# Fitting a nanobody to a DUF5611 protein

How does a binder cover an oily surface bordered by charges? This site on the DUF5611 domain-containing protein from Cuniculiplasma presents a hydrophobic helix face, with lysines and polar loops nearby that need water or suitable partners. All structures and binding outcomes here are computed predictions, with no affinity measurements behind them.

Target: MREYPVKKGYKTDVSTVMEKVGKFAKDAKANGEIITFTLPGLKKVDVECGKKNLFISTETDETYKEPMNSIKIFNNLLLELTGFDSKERKKRFSKL

Starting nanobody: EVQLVESGGGLVQAGGSLRLSCVASGISISDNAMAWYRQPPGNERDWVATIWLRGTYYADSVKGRFTVSRDNAKNTLYLQMNSLEPEDTATYYCWDIDDDIWGQGTLVTVSS

Co-folded model of the target and the binder:
Amino acid sequence: MREYPVKKGYKTDVSTVMEKVGKFAKDAKANGEIITFTLPGLKKVDVECGKKNLFISTETDETYKEPMNSIKIFNNLLLELTGFDSKERKKRFSKL
Amino acid sequence: EVQLVESGGGLVQAGGSLRLSCVASGISISDNAMAWYRQPPGNERDWVATIWLRGTYYADSVKGRFTVSRDNAKNTLYLQMNSLEPEDTATYYCWDIDDDIWGQGTLVTVSS
Repeated sequence: MREYPVKKGYKTDVSTVMEKVGKFAKDAKANGEIITFTLPGLKKVDVECGKKNLFISTETDETYKEPMNSIKIFNNLLLELTGFDSKERKKRFSKL
Repeated sequence: EVQLVESGGGLVQAGGSLRLSCVASGISISDNAMAWYRQPPGNERDWVATIWLRGTYYADSVKGRFTVSRDNAKNTLYLQMNSLEPEDTATYYCWDIDDDIWGQGTLVTVSS
């Protein structure tokens, strides 16, 4: 499970995150603070709603034939949930 | 300077093997979505393989013969190519999807 920082002013409560996930996945289910769903190329995505950040784990579907589409969708979801795109996450939160 | 540099291409007989390397400098590729593409002579660039999150993905034409992998300590992406066929002849490109950076390519020629 990987921690994703969330931009100031973005809410991380289950209700808010569930609504946002619903824009990407129709199968989303909440169980406590964890929202579980699927995306193209990911047979399981768990989003745990923390106080300030989100914690996300994934199970890849390696039989999926369009991983570039999967990457695009997942990055758009992360932008919606966190307010940071992939370049910002790498620049701000990666350590060498 | 940020760059990706492919190497390991060359001439090989059908049925042979090659291992391509893509060395990144100026950036880390450890957690990046990375891909291999190839451009056959006179044709468009085609997807070959992707490494993303904890998964690897392959075009149908190379599945079971090619393996993409990454060595984080060397900041290097690999493509192991086994059971090569003449239709695998192409310039192979490394792509850092997250940073949108391409390498210069390395030529692979498979003779019958």

Numbering runs sequentially along each chain, without an antibody scheme. Each design is made from, and compared with, the template: the best design so far, initially the starting nanobody.

## S28E/R54Y

Binder Ser28 in CDR1 makes a backbone hydrogen bond to target Lys90, while binder Arg54 in CDR2 grazes target Thr60 and Glu62. What's the binding verdict on S28E/R54Y?

Prediction: Unfavorable, with weaker binding. Glu28 keeps the bond, and Tyr54 hydrogen-bonds to target Tyr4 and Thr60. However, binder Thr56 loses its backbone bond to target Glu62, and nearby packing shifts, which may outweigh the gains.

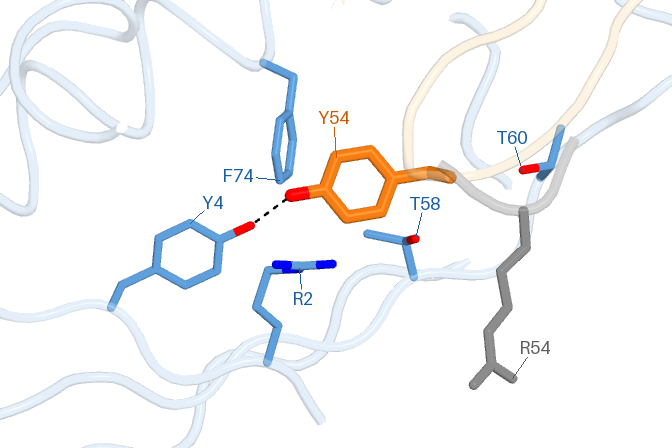
R54Y near target Tyr4, Thr58 and Phe74, with the old side chain gray, the new one orange and target residues blue. These views use one predicted model apiece and draw its polar contacts as dashes; the discussion ignores those that don't recur across predictions.

## W52Q/Y57H

In CDR2, Trp52 lies against target Leu42, Ser70, Ile71 and Phe74, and binder Tyr57 against target Thr60, Glu62 and Pro67. Would you keep W52Q/Y57H or drop it?

Prediction: Drop it; binding suffers greatly. No reliable bound arrangement emerges. Smaller, more polar side chains probably cover this surface poorly, though neither edit can be blamed alone.

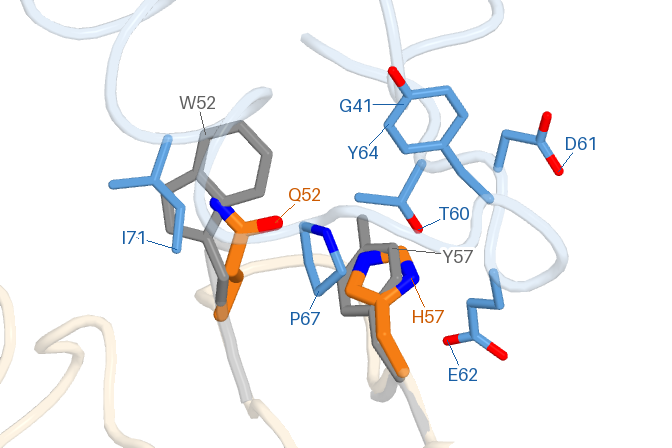
W52Q/Y57H laid onto the template's pose, near target Glu62, Pro67 and Ile71.

## A33P/I97V

Ala33 in CDR1 touches target Ile71, and Ile97 in CDR3 touches target Met68 and Ile71. Is it true that A33P/I97V leaves binding unaffected?

Prediction: No, binding rises, and this becomes the template. Both positions keep their partners. Binder Asp96 gains a salt bridge to target Lys90, and binder Asp98 a hydrogen bond to target Asn75, although binder Ser28 loses its bond. Rigid proline and smaller valine may together settle the loops.

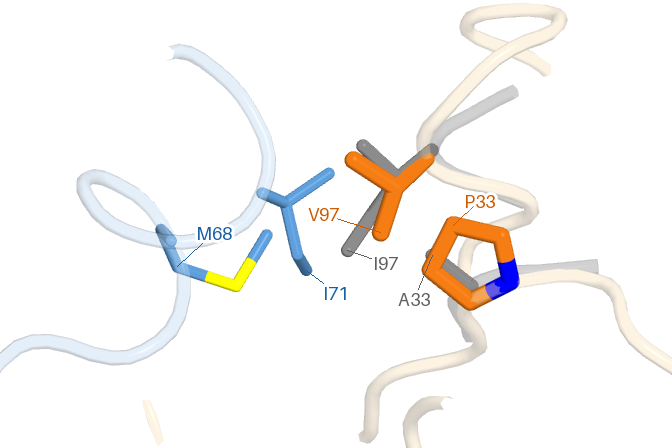
A33P/I97V beside target Met68 and Ile71.

## T50W/R54S

Thr50 in CDR2 rests on target Pro67 and Met68, while binder Arg54 remains peripheral. Does T50W/R54S show enhanced affinity over the template?

Prediction: No, sharply diminished. Trp50 also reaches target Ile71, but framework Trp47 leaves target Pro67 and binder Asp96 loses its salt bridge. The bulky indole may wedge the surfaces apart.

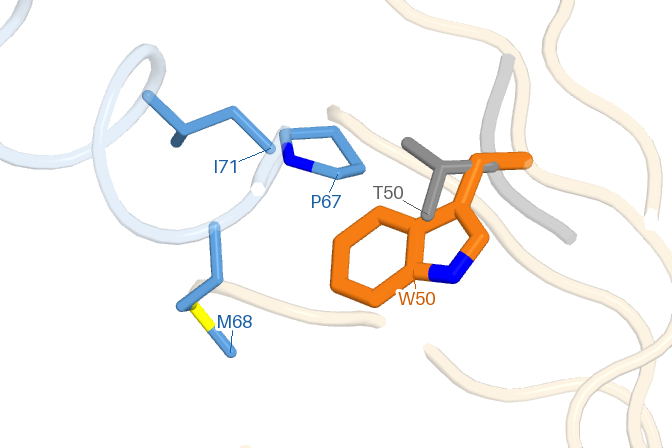
T50W beside target Pro67, Met68 and Ile71.

## T50H

Here binder Thr50, against target Pro67 and Met68, changes alone. Does the nanobody bind better with T50H?

Prediction: No, much worse. His50 keeps both contacts, and binder Leu53 loses target Thr60. That hardly explains so large a drop, but both substitutions at position 50 suggest little room for a ring.

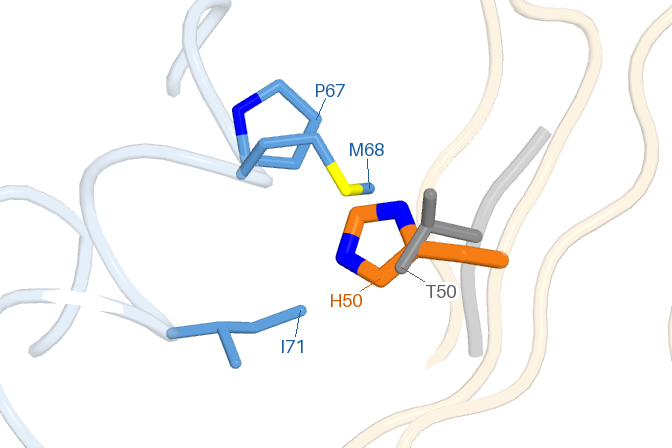
T50H near target Pro67, Met68 and Ile71.

## V97M/D98F

Binder Val97 touches target Met68 and Ile71. Its neighbor Asp98 hydrogen-bonds to target Asn75 and contacts target Ser86 and Lys90. What's the verdict on V97M/D98F?

Prediction: Unfavorable, with far weaker binding. The complex cannot be modelled with confidence. Phenylalanine cannot supply aspartate's hydrogen bond, and the two larger side chains may crowd CDR3.

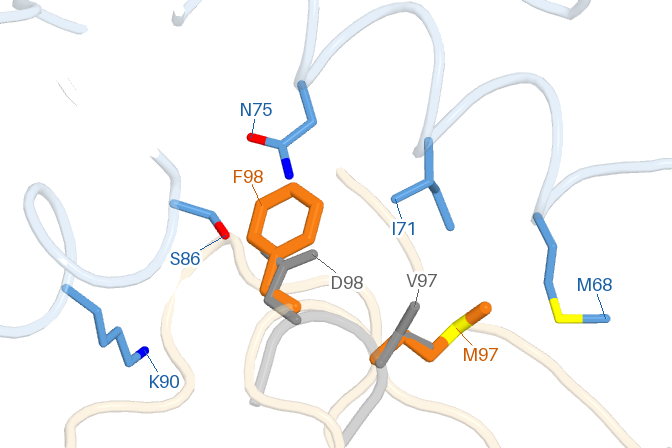
V97M/D98F with target Met68, Ile71, Asn75 and Lys90.

## N32F/P33Y

In CDR1, Asn32 meets target Lys90, and binder Pro33 meets target Ile71. Is N32F/P33Y one to keep or drop?

Prediction: Drop it; binding falls steeply. Phe32 spreads over target Arg89, Lys90 and Phe93, and binder Tyr33 over target Met68 and Ile71. Yet binder Trp47 and Thr50 both lose target Pro67, suggesting that the rings displace existing packing.

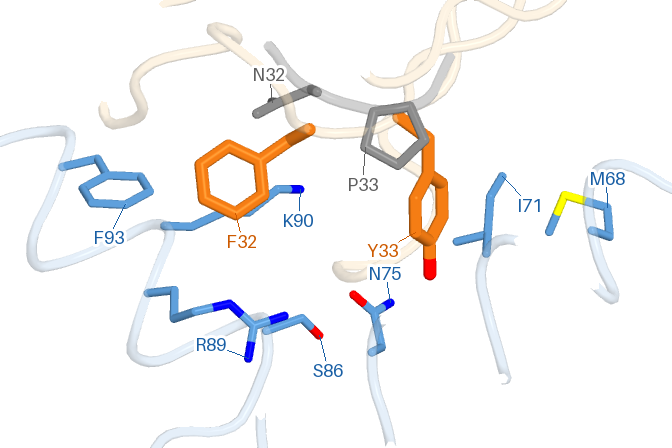
N32F/P33Y near target Met68, Ile71, Lys90 and Phe93.

## I27V/D98S

Ile27 in CDR1 leans on target Lys90, while binder Asp98 bonds to target Asn75. Would I27V/D98S leave binding unchanged?

Prediction: No, binding drops. Val27 keeps its contact, but Ser98 only brushes target Lys90. Serine is probably too short to reach aspartate's hydrogen-bond partner.

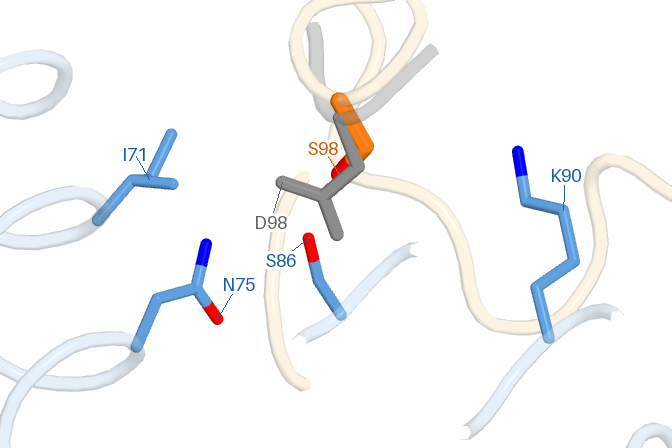
D98S near target Asn75, Ser86 and Lys90.

## W52H/G55V

Binder Trp52 covers the patch around target Ile71 and Phe74, and Gly55 in CDR2 skims target Thr60 and Glu62. Does W52H/G55V enhance affinity?

Prediction: No, it is greatly diminished, and no dependable pose results. Histidine offers less hydrophobic surface, and valine may strain a loop suited to glycine. Either could contribute.

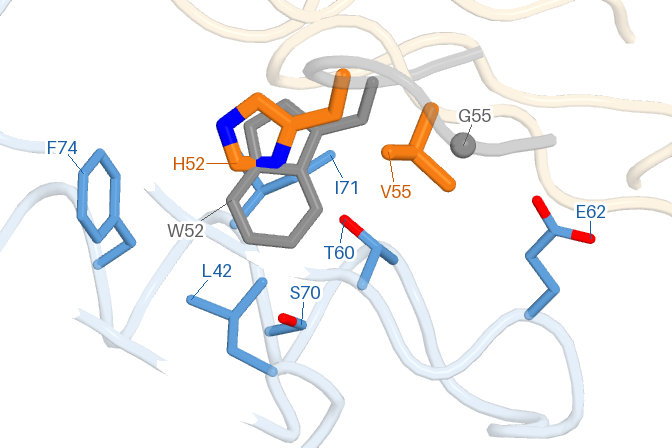
W52H/G55V with target Leu42, Glu62, Ile71 and Phe74.

## Y57M

In this template, binder Tyr57 hydrogen-bonds to the backbone of target Gly41 and lies against target Glu62 and Pro67. Is binding better with Y57M?

Prediction: No, worse. Met57 touches target Thr60 and Pro67 but lacks the hydrogen bond, and binder Thr56 loses its bond to target Glu62. A flexible chain may support this region less well than a flat ring.

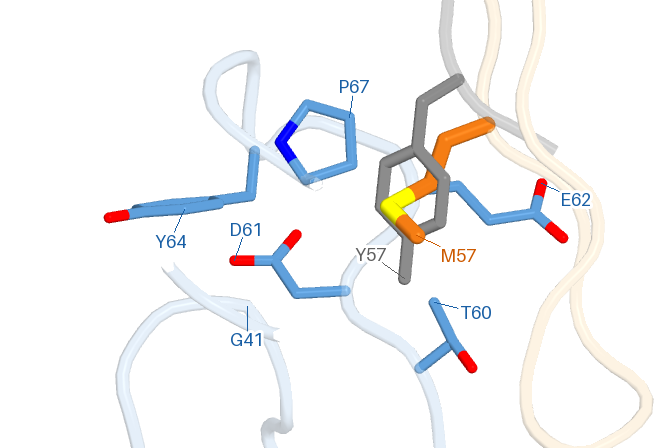
Y57M near target Gly41, Thr60, Glu62 and Pro67.

## D31R/N32D

Asp31 in CDR1 contacts target Arg2, and binder Asn32 contacts target Lys90. What's the binding verdict on D31R/N32D?

Prediction: Favorable, with stronger binding, so both edits join the template. Asp32 forms a salt bridge with target Lys90, and binder Arg31 hydrogen-bonds to the backbone of target Leu96. Together these seem to outweigh placing a positive charge near target Arg2.

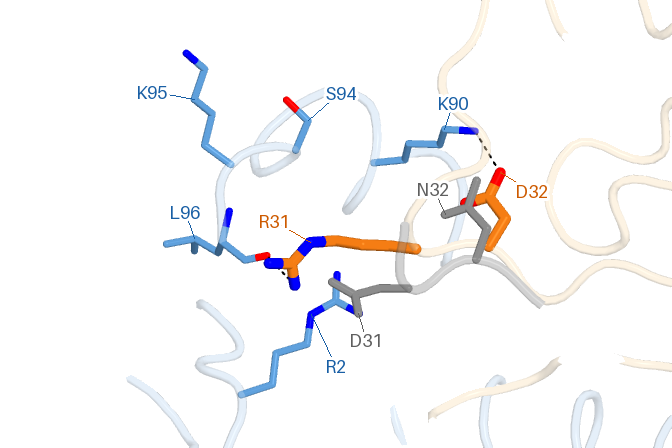
D31R/N32D beside target Arg2, Lys90 and Leu96.

## Y57F

Binder Tyr57 now rests on target Thr60, Glu62 and Pro67, without its earlier hydrogen bond. Would you keep Y57F or drop it?

Prediction: Keep it; binding improves, making this the template. Phe57 has the same partners, so contacts do not explain the gain. Removing an unpaired hydroxyl may make the ring cheaper to bury.

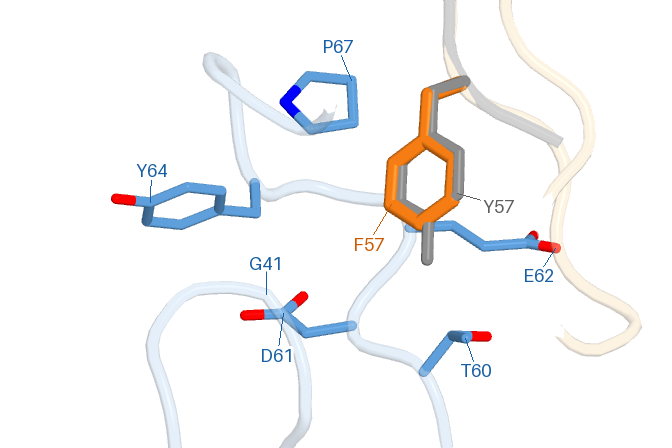
Y57F against target Thr60, Glu62 and Pro67.

## I27L/F57L

Binder Ile27 now scarcely reaches target Lys90, while binder Phe57 covers target Thr60, Glu62 and Pro67. Is it true that I27L/F57L makes no difference?

Prediction: No, binding drops sharply. Leu27 stays marginal. Leu57 trades target Glu62 and Pro67 for Tyr64, and binder Thr56 loses its backbone bond. As with methionine, the missing ring is a plausible cause.

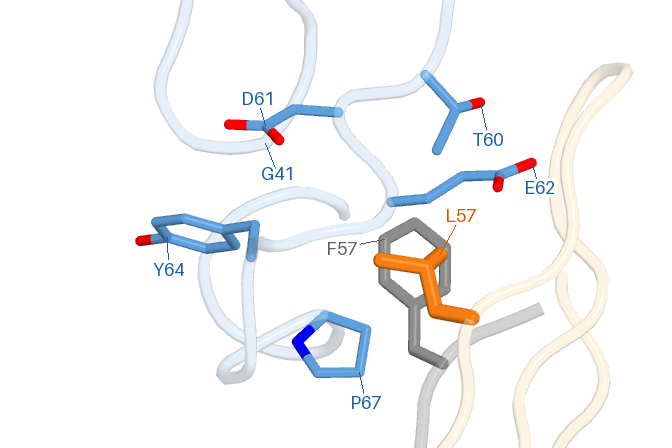
F57L near target Thr60, Tyr64 and Pro67.

## T56H/D98N

Binder Thr56 makes a backbone bond to target Glu62, and binder Asp98 engages target Asn75 and Ser86. Does T56H/D98N show enhanced affinity?

Prediction: No, comparable, and the template stays. Both new residues preserve those interactions. A backbone bond can survive a side-chain swap, and asparagine resembles aspartate, so shape and hydrogen bonding may matter more than charge at position 98.

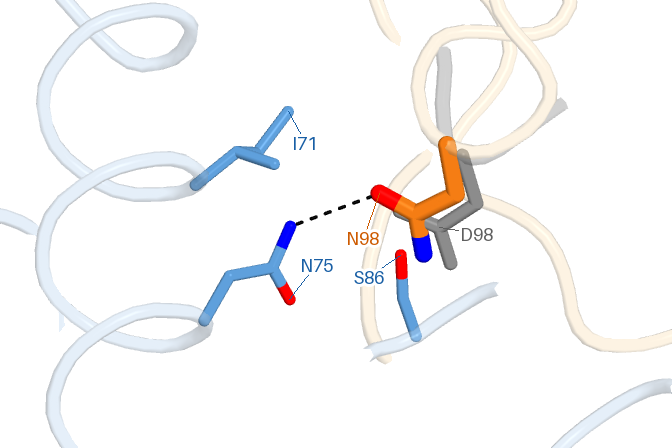
D98N beside target Ile71, Asn75 and Ser86.

## G55L/D98T

Binder Gly55 lightly touches target Thr60 and Glu62, while binder Asp98 bonds to target Asn75. Does the nanobody bind better with G55L/D98T?

Prediction: No, far worse. Leu55 meets target Thr60, and binder Thr98 meets target Ser86 and Lys90. The hydrogen bonds to target Asn75 and Glu62 disappear, probably costing more than the new packing returns.

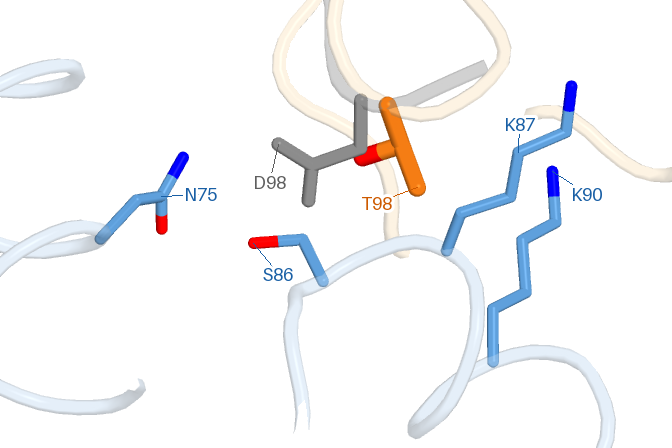
D98T near target Asn75, Ser86 and Lys90.

## D32Q/D99T

Asp32 in CDR1 and Asp99 in CDR3 each form a salt bridge with target Lys90. What's the verdict on D32Q/D99T?

Prediction: Unfavorable, with weaker binding. Gln32 and Thr99 still touch the lysine, but neither can pair with its charge, which likely accounts for the loss.

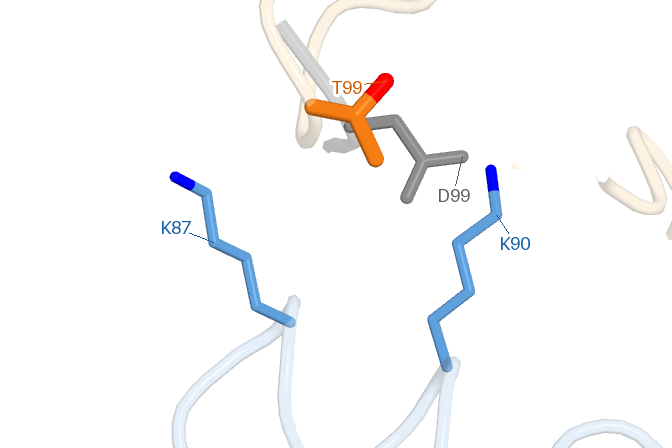
D99T beside target Lys87 and Lys90.

## G55L

Binder Gly55, just within reach of target Thr60 and Glu62, now changes alone. Would you keep G55L?

Prediction: Drop it; binding suffers badly. Leu55 presses against both residues, but binder Thr56 loses its backbone bond and binder Val97 leaves target Met68. Glycine probably permits a close approach or backbone shape that larger residues prevent.

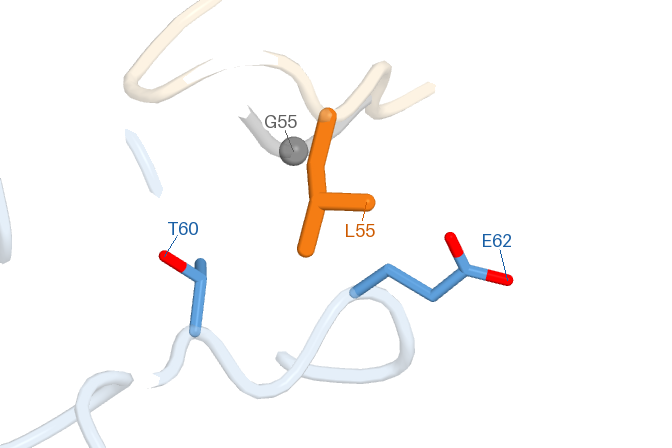
G55L against target Thr60 and Glu62.

## L53W/R54Y

Leu53 in CDR2 sits on target strand residues Thr58 and Thr60, and binder Arg54 grazes target Glu62. Would L53W/R54Y leave binding unaffected?

Prediction: No, it falls greatly. Trp53 contacts target Arg2 instead, while binder Tyr54 hydrogen-bonds to target Tyr4, Ile56 and Thr60. Binder Asp32 switches its salt bridge from target Lys90 to Arg2, suggesting that the new contacts disturb a better arrangement.

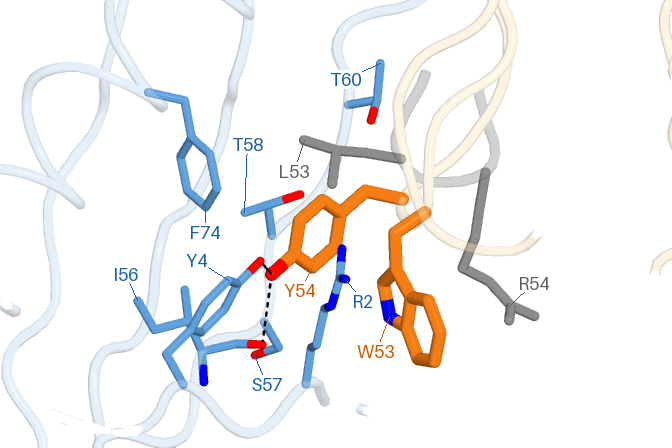
L53W/R54Y near target Arg2, Tyr4, Thr58 and Phe74.

## F57Y/D98S

Binder Phe57 lies on target Thr60, Glu62 and Pro67, and binder Asp98 engages target Asn75 and Ser86. Does F57Y/D98S enhance affinity over the template?

Prediction: No, it is diminished. Tyr57 keeps the ring's contacts, but Ser98 loses the hydrogen bond. Both edits may contribute, given the earlier preference for phenylalanine.

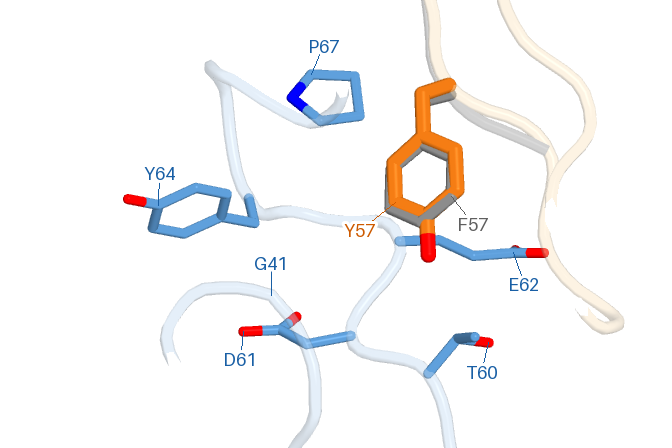
F57Y beside target Thr60, Glu62 and Pro67.

## What does this target want from a binder?

The best design overall carries D31R/N32D/A33P/Y57F/I97V. It is predicted to bind far better than the starting nanobody, and its interface is modelled with confidence.

Final nanobody: EVQLVESGGGLVQAGGSLRLSCVASGISISRDPMAWYRQPPGNERDWVATIWLRGTFYADSVKGRFTVSRDNAKNTLYLQMNSLEPEDTATYYCWDVDDDIWGQGTLVTVSS

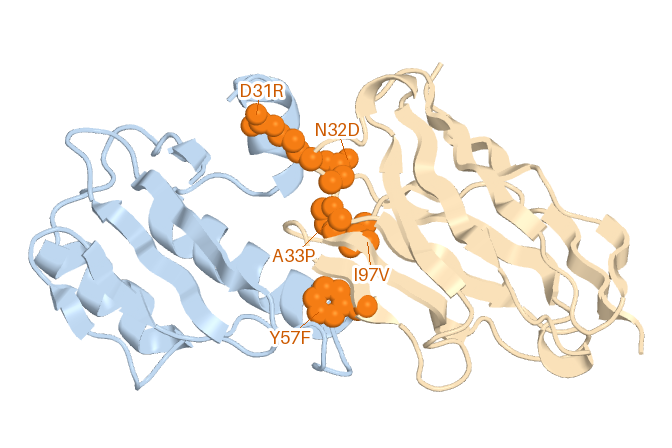
The final complex, with the target pale blue, the binder pale orange and side chains that differ from the start as orange spheres.

The predictions favor a hydrophobic center, with binder Trp52 over target Leu42, Ile71 and Phe74, and binder Phe57 against target Pro67. Around target Met68 and Ile71, they favor compact binder residues (Pro33, Thr50 and Val97) alongside framework Trp47.

At the rim, they favor binder aspartates 32, 96 and 99 around target Lys90, with binder Arg31, introduced together with Asp32, reaching target Leu96. Aspartate or asparagine at binder position 98 suits target Asn75. Binder Gly55 appears to protect the neighboring backbone bond to target Glu62.

The predictions argue against rings at binder position 50, bulk at 55, nonaromatic residues at 57 and neutralizing the lysine's partners. Designs that shrink binder Trp52 or add aromatic pairs at 32/33 or 53/54 also fare poorly. New contacts from larger side chains seem a poor trade when they displace existing packing, hydrogen bonds or salt bridges.